# Substitutions in a minibinder against a bacterial Fido domain-containing protein

The target is a bacterial Fido domain-containing protein, and the sequence used here may cover only one of its domains.

Target sequence: MAAIRFLTLAEVIEIHWDQIRRYGGQFGIRNIKLLQSAIAMPEATFDGQFLHPDIYEMAAAYAYHICKNHPFVDGNKRSALVCALVFLELNGVSLEDPEGVLYATMMDVASGKLDKQGLAKVLRRLAGINGNGG

The starting design is a helical minibinder of 63 residues: SNPSSAEYEERLDNFIEQFAGDDPELRRLLSEAKDRSKAEGLSLDEAMRILINIFVDHWEANQ

Folding the sequences together gives this model.
């Protein structure tokens, strides 16, 4: 398996800046330790194995844990989602969301209606759409 | 797009106020980076990336 490219703390903060600059809200970190905790989850291991067995589950972990930990002052759902998408892109997967399902999906994550594995399934499905265009 | 000079200053000053906290050395490093970025004509995005990296390096060095 090729080495997986994880996001750094600086990259995640840069993503937050970009989302705030483009779409509004207040730029800032409410709790940097909660941010670090969230972004450590995708690369977390147990017994020398990743807790998240593939890049879709890792991407879902970025979005889920940033969303749930609420580490930013504003724009947590948007920043969470974009971190997942940037992670996938850096690892060779571009997603298209022509019907705009990811917005509602992140609302369901935030409200507790969708768990991390459910989010991974949505991301995997959208990647299949992109692969069909080939 | 490039913001006005006033918006450029305001966004970088807001970063410094929020992220320097009570640390005078970090405030100095961020303020010097802002002044240099402005003098060099860097875009707001380039300047913010520099400030973010100074903050992260400082924070990680103090863990």
């Amino acid at each position: 398996m090729a080495a997986i490219r994880f996001l750094t703390l600086a990259e995640v903060i840069e993503i937050h800046w970009d989302q705030i600059r483009r779409y509004g809200g207040q730029f800032g970190i409410r709790n940097i330790k909660l941010l670090q905790s969230a972004i450590a989850m995708p690369e977390a291991t147990f017994d020398g194995q990743f807790l998240h067995p593939d890049i879709y589950e890792m991407a879902a972990a970025y979005a889920y844990h940033i969303c749930k930990n609420h580490p930013f002052v504003d724009g947590n759902k948007r920043s969470a989602l974009v971190c997942a998408l940037v992670f996938l892109e850096l690892n060779g997967v571009s997603l298209e969301d022509p019907e705009g399902v990811l917005y509602a999906t992140m609302m369901d994550v935030a409200s507790g209606k969708l768990d991390k594995q459910g989010l991974a399934k949505v991301l995997r499905r959208l990647a299949g759409i992109n692969g069909n265009g080939g | 797009s490039n913001p006005s000079s006033a918006e450029y200053e305001e966004r970088l000053d807001n970063f410094i106020e929020q992220f320097a906290g009570d640390d005078p050395e970090l405030r100095r490093l961020l303020s010097e980076a802002k002044d240099r970025s402005k003098a060099e004509g860097l875009s707001l995005d380039e300047a913010m990336r520099i400030l973010i990296n100074i903050f992260v390096d400082h924070w990680e060095a103090n863990q």

The site comprises target L9, A10, I13, E14, W17, R21, I32, K33 and Q36, all in helices, and the loop formed by target F27, G28 and I29. Binder helix 3 lies along the helical part, while helix 1 meets the loop. All structures and binding outcomes here come from prediction, not measurement.

Each step makes one or more substitutions in the template, the best design so far. Target residues are labelled as such, and all others belong to the binder.

## Helix 3 and the target helices

Step 1 makes W59Y near the end of helix 3, where tryptophan rests against target I32, K33 and Q36. The variant is predicted to bind the target better and becomes the template. Tyrosine gives up target K33 but keeps the other two contacts and adds a hydrogen bond to target Q36. A ring bearing a hydroxyl probably suits this partly polar patch.

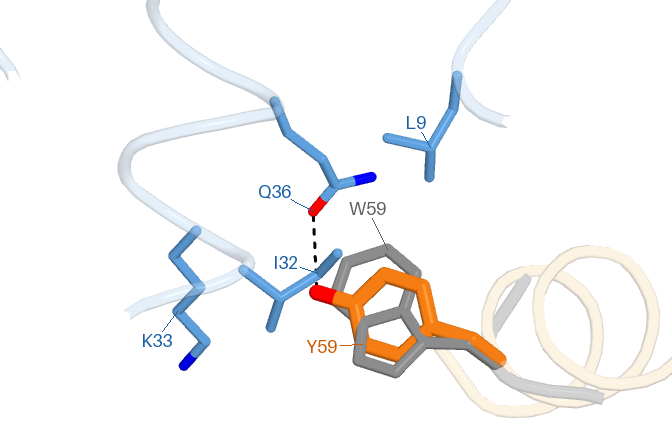
W59Y beside target L9, I32, K33 and Q36, with the old side chain gray, the new one orange and target residues blue. The close-ups each come from a single predicted structure, whose polar contacts are dashed; the discussion ignores those that don't recur across predictions.

Step 2 combines Q18E, R49Q and Y59K. Q18 hydrogen-bonds to the target loop backbone, R49 forms a salt bridge with target E14, and Y59 contacts target I32 and Q36. The variant is modelled as a far weaker binder than the template. No reliable pose emerges, although losing an amide donor, a charge pair and a ring could each matter.

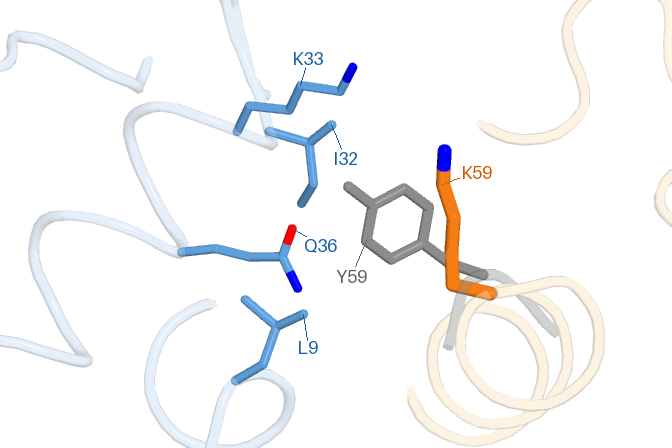
Y59K, with the variant laid onto the earlier design's pose, beside target L9, I32, K33 and Q36.

Step 3 makes D45S in helix 3, where aspartate hydrogen-bonds to target W17 and forms a salt bridge with target R21. For this binder, D45S is predicted to hinder binding severely. Serine still touches target W17 but makes neither polar interaction, which suggests that this template depends on the carboxylate.

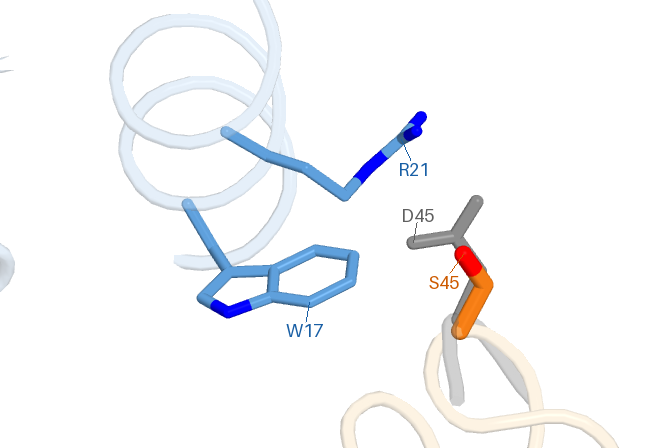
D45S beside target W17 and R21.

Step 4 introduces F55L, V56T and Y59F. F55 covers target I13 and I32, V56 meets target L9 and A10, and Y59 hydrogen-bonds to target Q36. The prediction is a large impairment. The variant cannot be placed with confidence, so the loss of the tyrosine hydroxyl and of nonpolar surface at 55 and 56 are only possible causes.

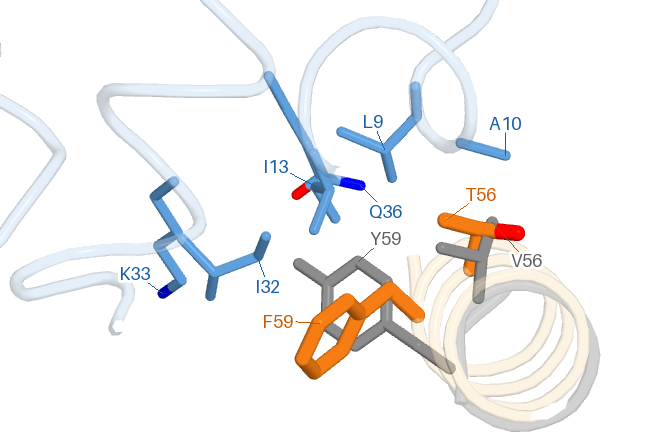
Y59F and V56T beside target L9, A10, I13, I32, K33 and Q36.

Step 5 makes D45W, N53V and V56M. D45 engages target W17 and R21, N53 hydrogen-bonds to target E14, and V56 sits against target L9 and A10. The variant is computed to bind far worse. Its pose is uncertain, but replacing two polar partners while adding bulk may spoil the fit.

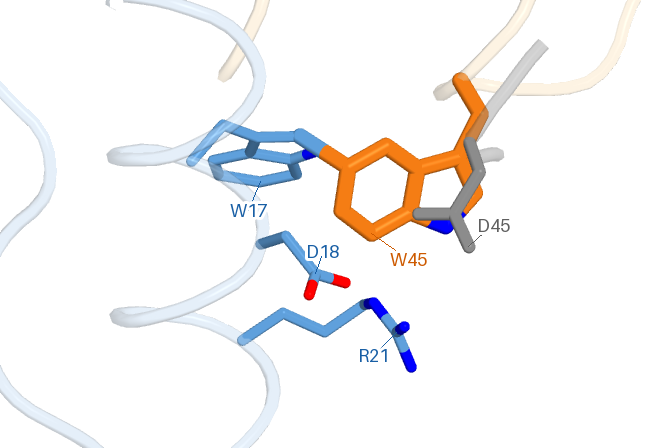
D45W beside target W17, D18 and R21.

Step 6 combines N14S, N53H and V56A. N14 in helix 1 has no lasting target contact, whereas N53 bonds to target E14 and V56 touches target L9 and A10. The variant is a stronger predicted binder than the template, and all three substitutions carry forward. H53 keeps the hydrogen bond and also reaches target A10, A56 retains both contacts, and E60 now meets target L9. S14 stays clear of the target. The smaller alanine may let helix 3 settle more snugly, though no substitution is isolated.

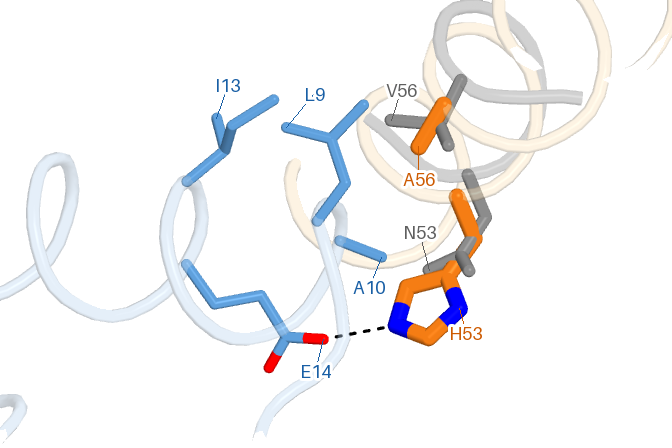
V56A and N53H beside target L9, A10, I13 and E14.

## Helix 1, the N-terminus and the target loop

Step 7 makes F15L, Q18Y and L44Y. F15 lies against target F27, Q18 bonds to the backbone of target I29, and L44 touches target W17. Together they are expected to hinder binding greatly. The new residues keep those partners, and Y18 adds target G28. However, F19 loses target I29, M48 loses target F27 and D45 loses its bond to target W17, so the cost may lie in disturbed neighbors.

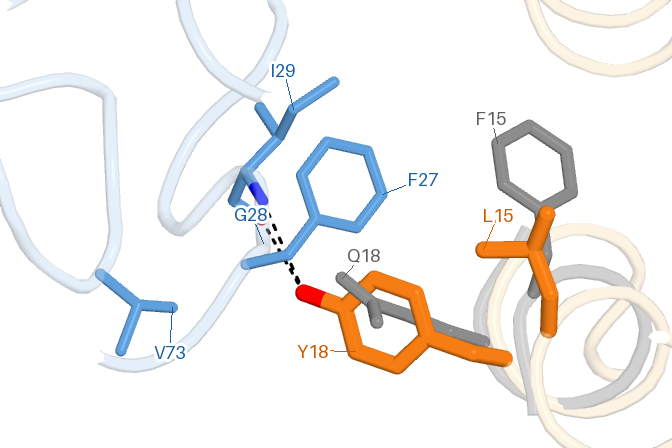
Q18Y and F15L beside target F27, G28, I29 and V73.

Step 8 makes S1D at the N-terminus, which only grazes target R21. The prediction is a probable wash. Aspartate forms no persistent contact, probably because the chain end is too mobile to hold a salt bridge.

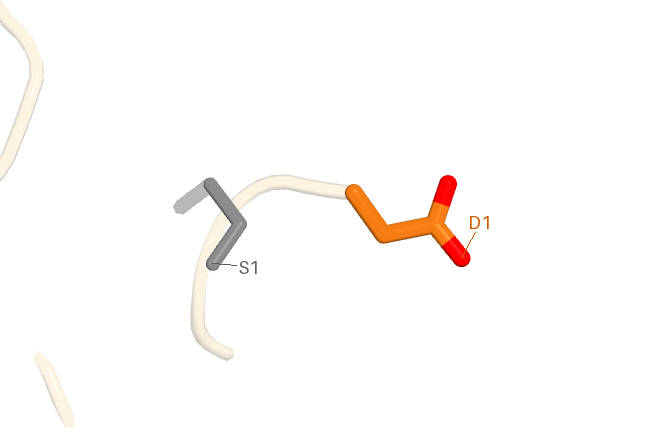
S1D, with the old binder laid onto the new pose and no target residue close enough to draw.

Step 9 makes E10R at a helix 1 position outside the interface. The variant is predicted to bind about as well. Arginine also finds no target partner, which likely explains why the charge reversal is tolerated.

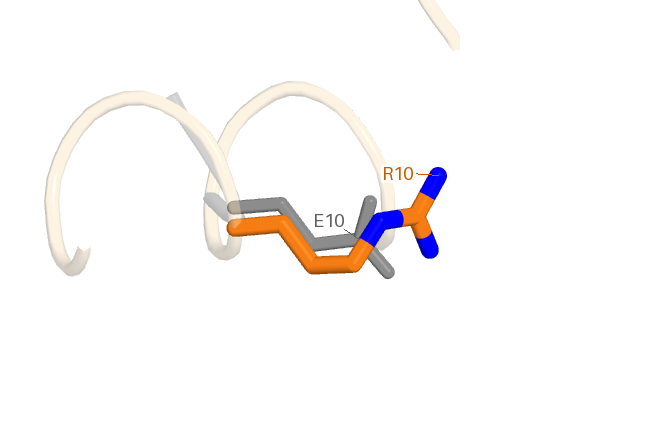
E10R, with no target residue close enough to draw.

Step 10 combines S1R, F19Y and R49E. S1 is peripheral, F19 rests on target F27 and I29, and R49 pairs with target E14. The variant is a weaker predicted binder than the template. R1 is unengaged, and Y19 keeps its packing and gains a backbone bond to target I29 as Q18 loses its own. E49 scarcely reaches target E14, and trading that salt bridge for like charges is a plausible cause.

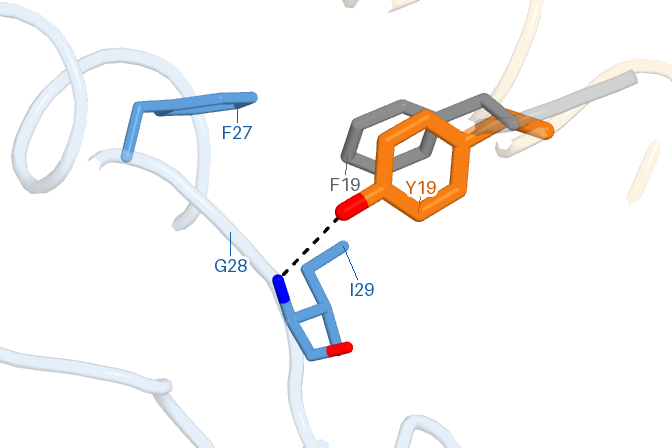
F19Y beside target F27, G28 and I29.

## The patch around target W17 and the supporting helix 2

Step 11 makes R11T, P24A and D45S. R11 in helix 1 leans on target W17, P24 in helix 2 has no steady contact, and D45 bonds to target W17 and R21. The combination is computed to be binding-neutral. T11 only brushes target W17, and S45 only brushes target R21. The contacts do not explain the contrast with step 3. The step 6 substitutions may have reduced reliance on D45, or R11T and P24A may compensate.

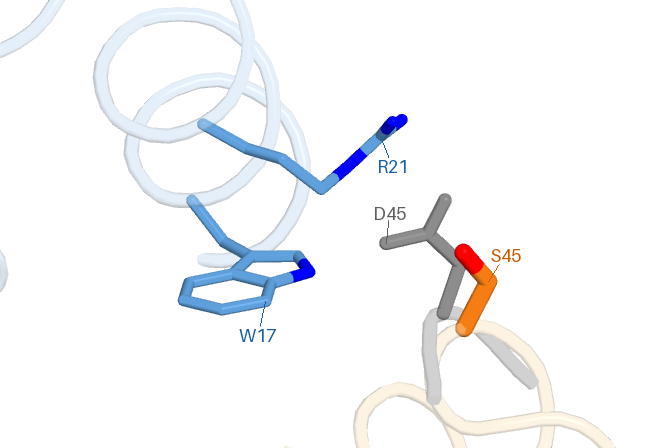
D45S beside target W17 and R21.

Step 12 makes A33G in helix 2, away from the interface. The modelled result is little change. Glycine does not engage the target either, and an extra bond from Q18 to the backbone of target F27 brings no evident benefit.

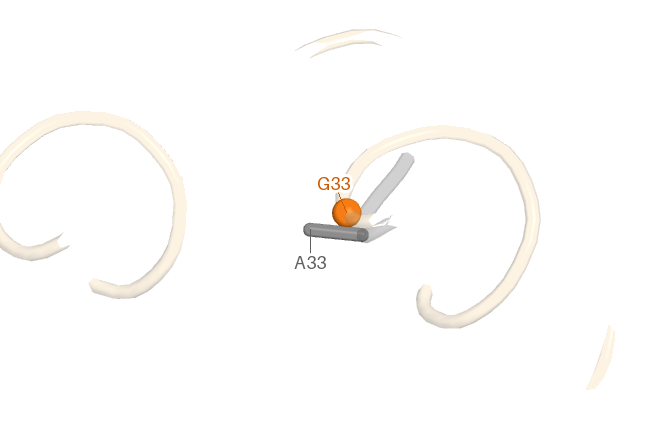
A33G, with no target residue close enough to draw.

Step 13 introduces F15Y, L44F and D45K. F15 contacts target F27, L44 contacts target W17, and D45 bonds to target W17 and R21. The variant is predicted to bind about as well, and the template stands. All three new residues lie against target W17, and Y15 also hydrogen-bonds to it. These gains may offset both the like charges of K45 and target R21 and the loss of the Q18 and F19 contacts with target I29.

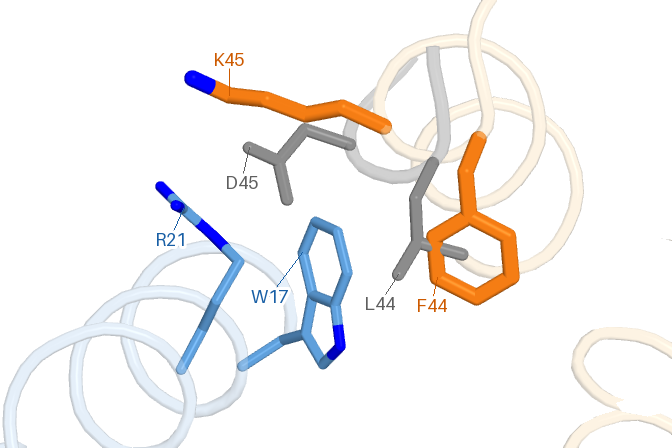
D45K and L44F beside target W17 and R21.

## The middle and C-terminal end of helix 3

Step 14 makes R11E, M48K and H53N. R11 touches target W17, M48 spans target W17 and F27, and H53 meets target A10 and E14. The variant is modelled as a far weaker binder than the template. E11 disengages, K48 loses target F27, and N53 keeps only the bond to target E14. Q18 and D45 also lose hydrogen bonds. Placing a charge in the nonpolar space between the two target rings may account for part of the decline.

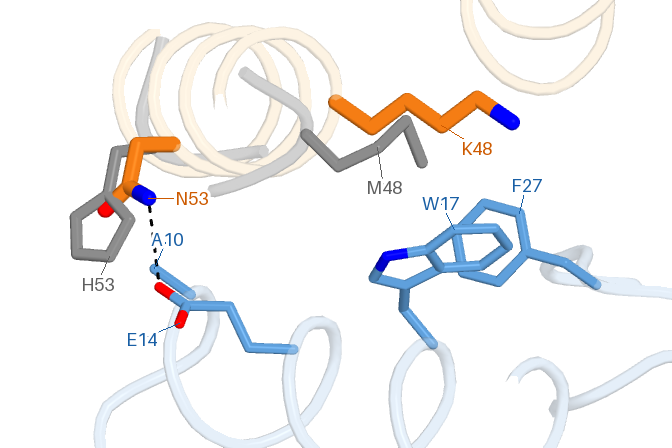
H53N and M48K beside target A10, E14, W17 and F27.

Step 15 makes F55L alone, replacing the ring that covers target I13 and I32. The substitution is predicted to hinder binding. Leucine holds neither contact, and Y59 loses its hold on target Q36. Hydrophobicity alone appears insufficient here without the reach of phenylalanine.

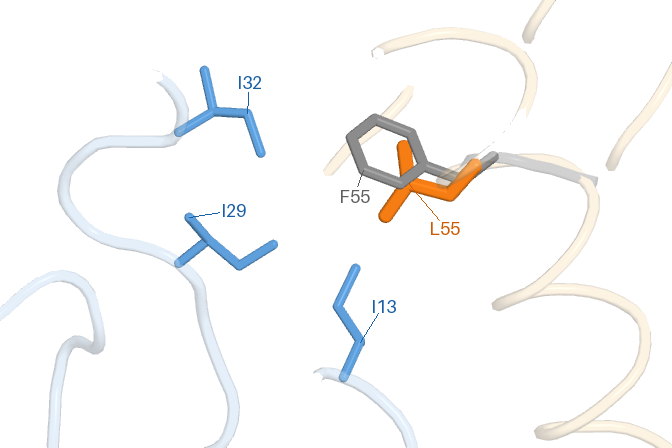
F55L beside target I13, I29 and I32.

Step 16 combines P3Y, M48L and Y59Q. P3 lies in a loop off the interface, M48 bridges target W17 and F27, and Y59 contacts target L9, I32 and Q36. A large impairment is predicted. Y3 stays free, L48 misses target F27 and Q59 misses target Q36. Weakening two separate parts of the helix 3 interface probably compounds the cost.

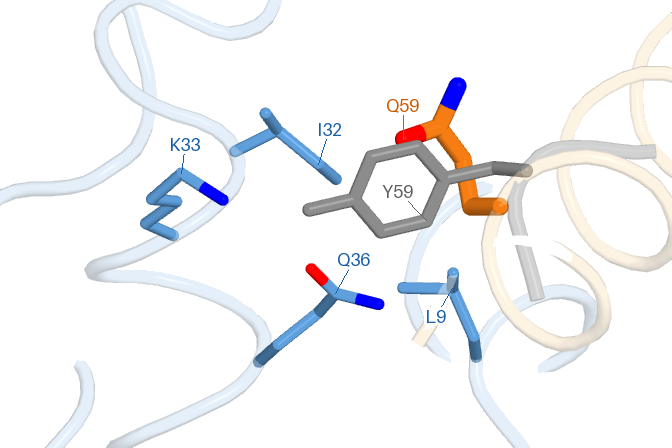
Y59Q beside target L9, I32, K33 and Q36.

Step 17 makes L12F, A20G and H53N. The two helix 1 positions lack steady target contacts, while H53 touches target A10 and bonds to target E14. The variant is computed to bind worse. N53 keeps the bond but loses target A10. This supports a role for histidine, although the other substitutions could also unsettle helix 1.

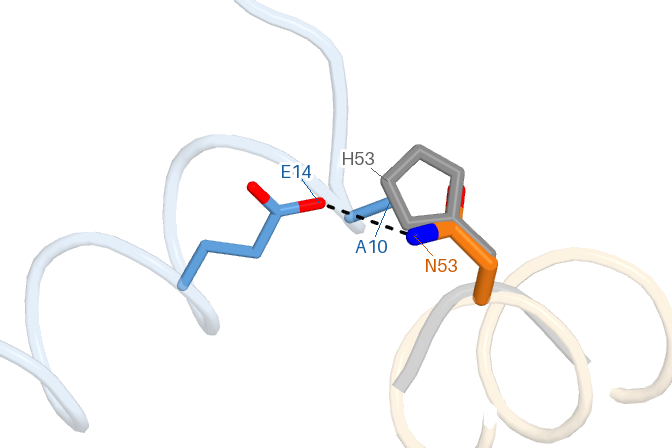
H53N beside target A10 and E14.

Step 18 introduces M48A, E60R and Q63K. M48 spans target W17 and F27, E60 rests on target L9, and the terminal Q63 skims target Q36. The variant is a far weaker predicted binder than the template. A48 keeps only target W17, and neither new basic residue holds a contact. All three replacements of M48 thus lose target F27, which suggests a shared cause, though none is tested alone.

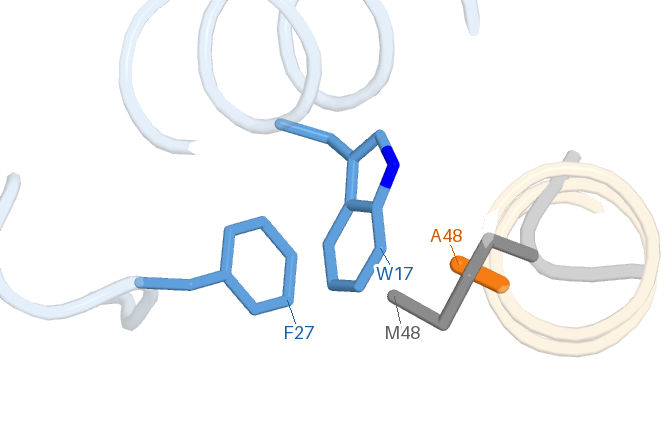
M48A beside target W17 and F27.

Step 19 makes E60L, where glutamate lies against target L9. The substitution is predicted to be binding-neutral. Leucine keeps that contact and Q63 gains a hydrogen bond to target Q36, so the negative charge at 60 seems dispensable.

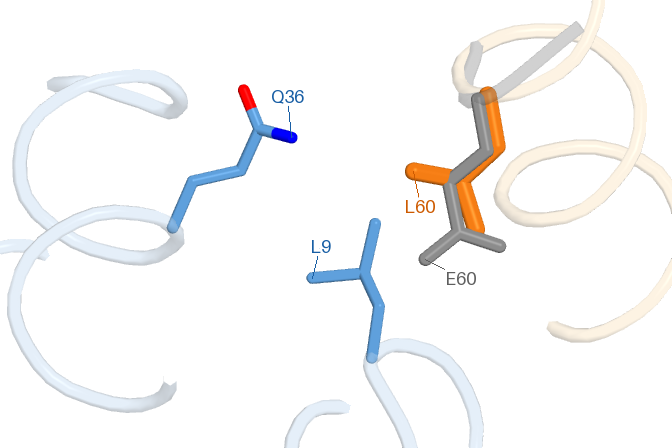
E60L beside target L9 and Q36.

## The interface as a whole

The best design is the step 6 template, which carries N14S, N53H, V56A and W59Y. It has a confidently modelled interface and is predicted to bind far better than the starting design.

Final sequence: SNPSSAEYEERLDSFIEQFAGDDPELRRLLSEAKDRSKAEGLSLDEAMRILIHIFADHYEANQ

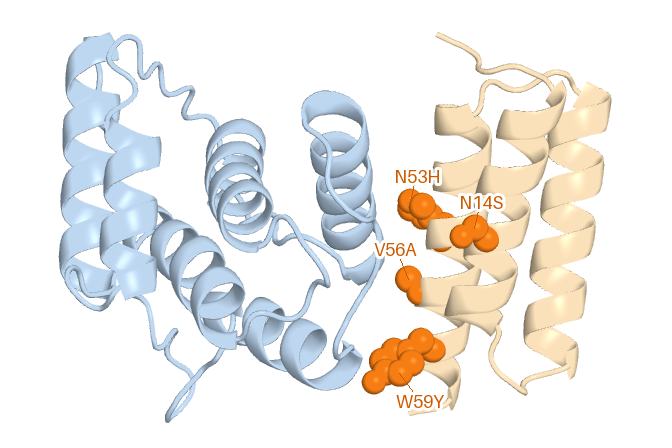
The final complex, with the target pale blue, the binder pale orange and side chains that differ from the start as orange spheres.

The predictions favor a nonpolar face on helix 3, with methionine at 48 reaching both target W17 and F27, and phenylalanine at 55 covering target I13 and I32. I52, never varied, sits between them. Tyrosine is preferred to tryptophan at 59, where it combines packing with a hydrogen bond to target Q36. Histidine at 53 and alanine at 56 suit the surface around target A10, although their benefit is seen only together and alongside N14S.

Around this core, the favored design sets aromatic residues at 15 and 19 and glutamine at 18 against the target loop, with arginine at 49 opposite target E14. Aspartate at 45 complements target W17 and R21, but its importance depends on the rest of the sequence. Positions 1, 10, 33 and 60 tolerate the single substitutions tried. The predictions argue against shortening F55 and, on the evidence of combined substitutions, against replacing M48, removing the positive charge at 49 or giving up the tyrosine at 59.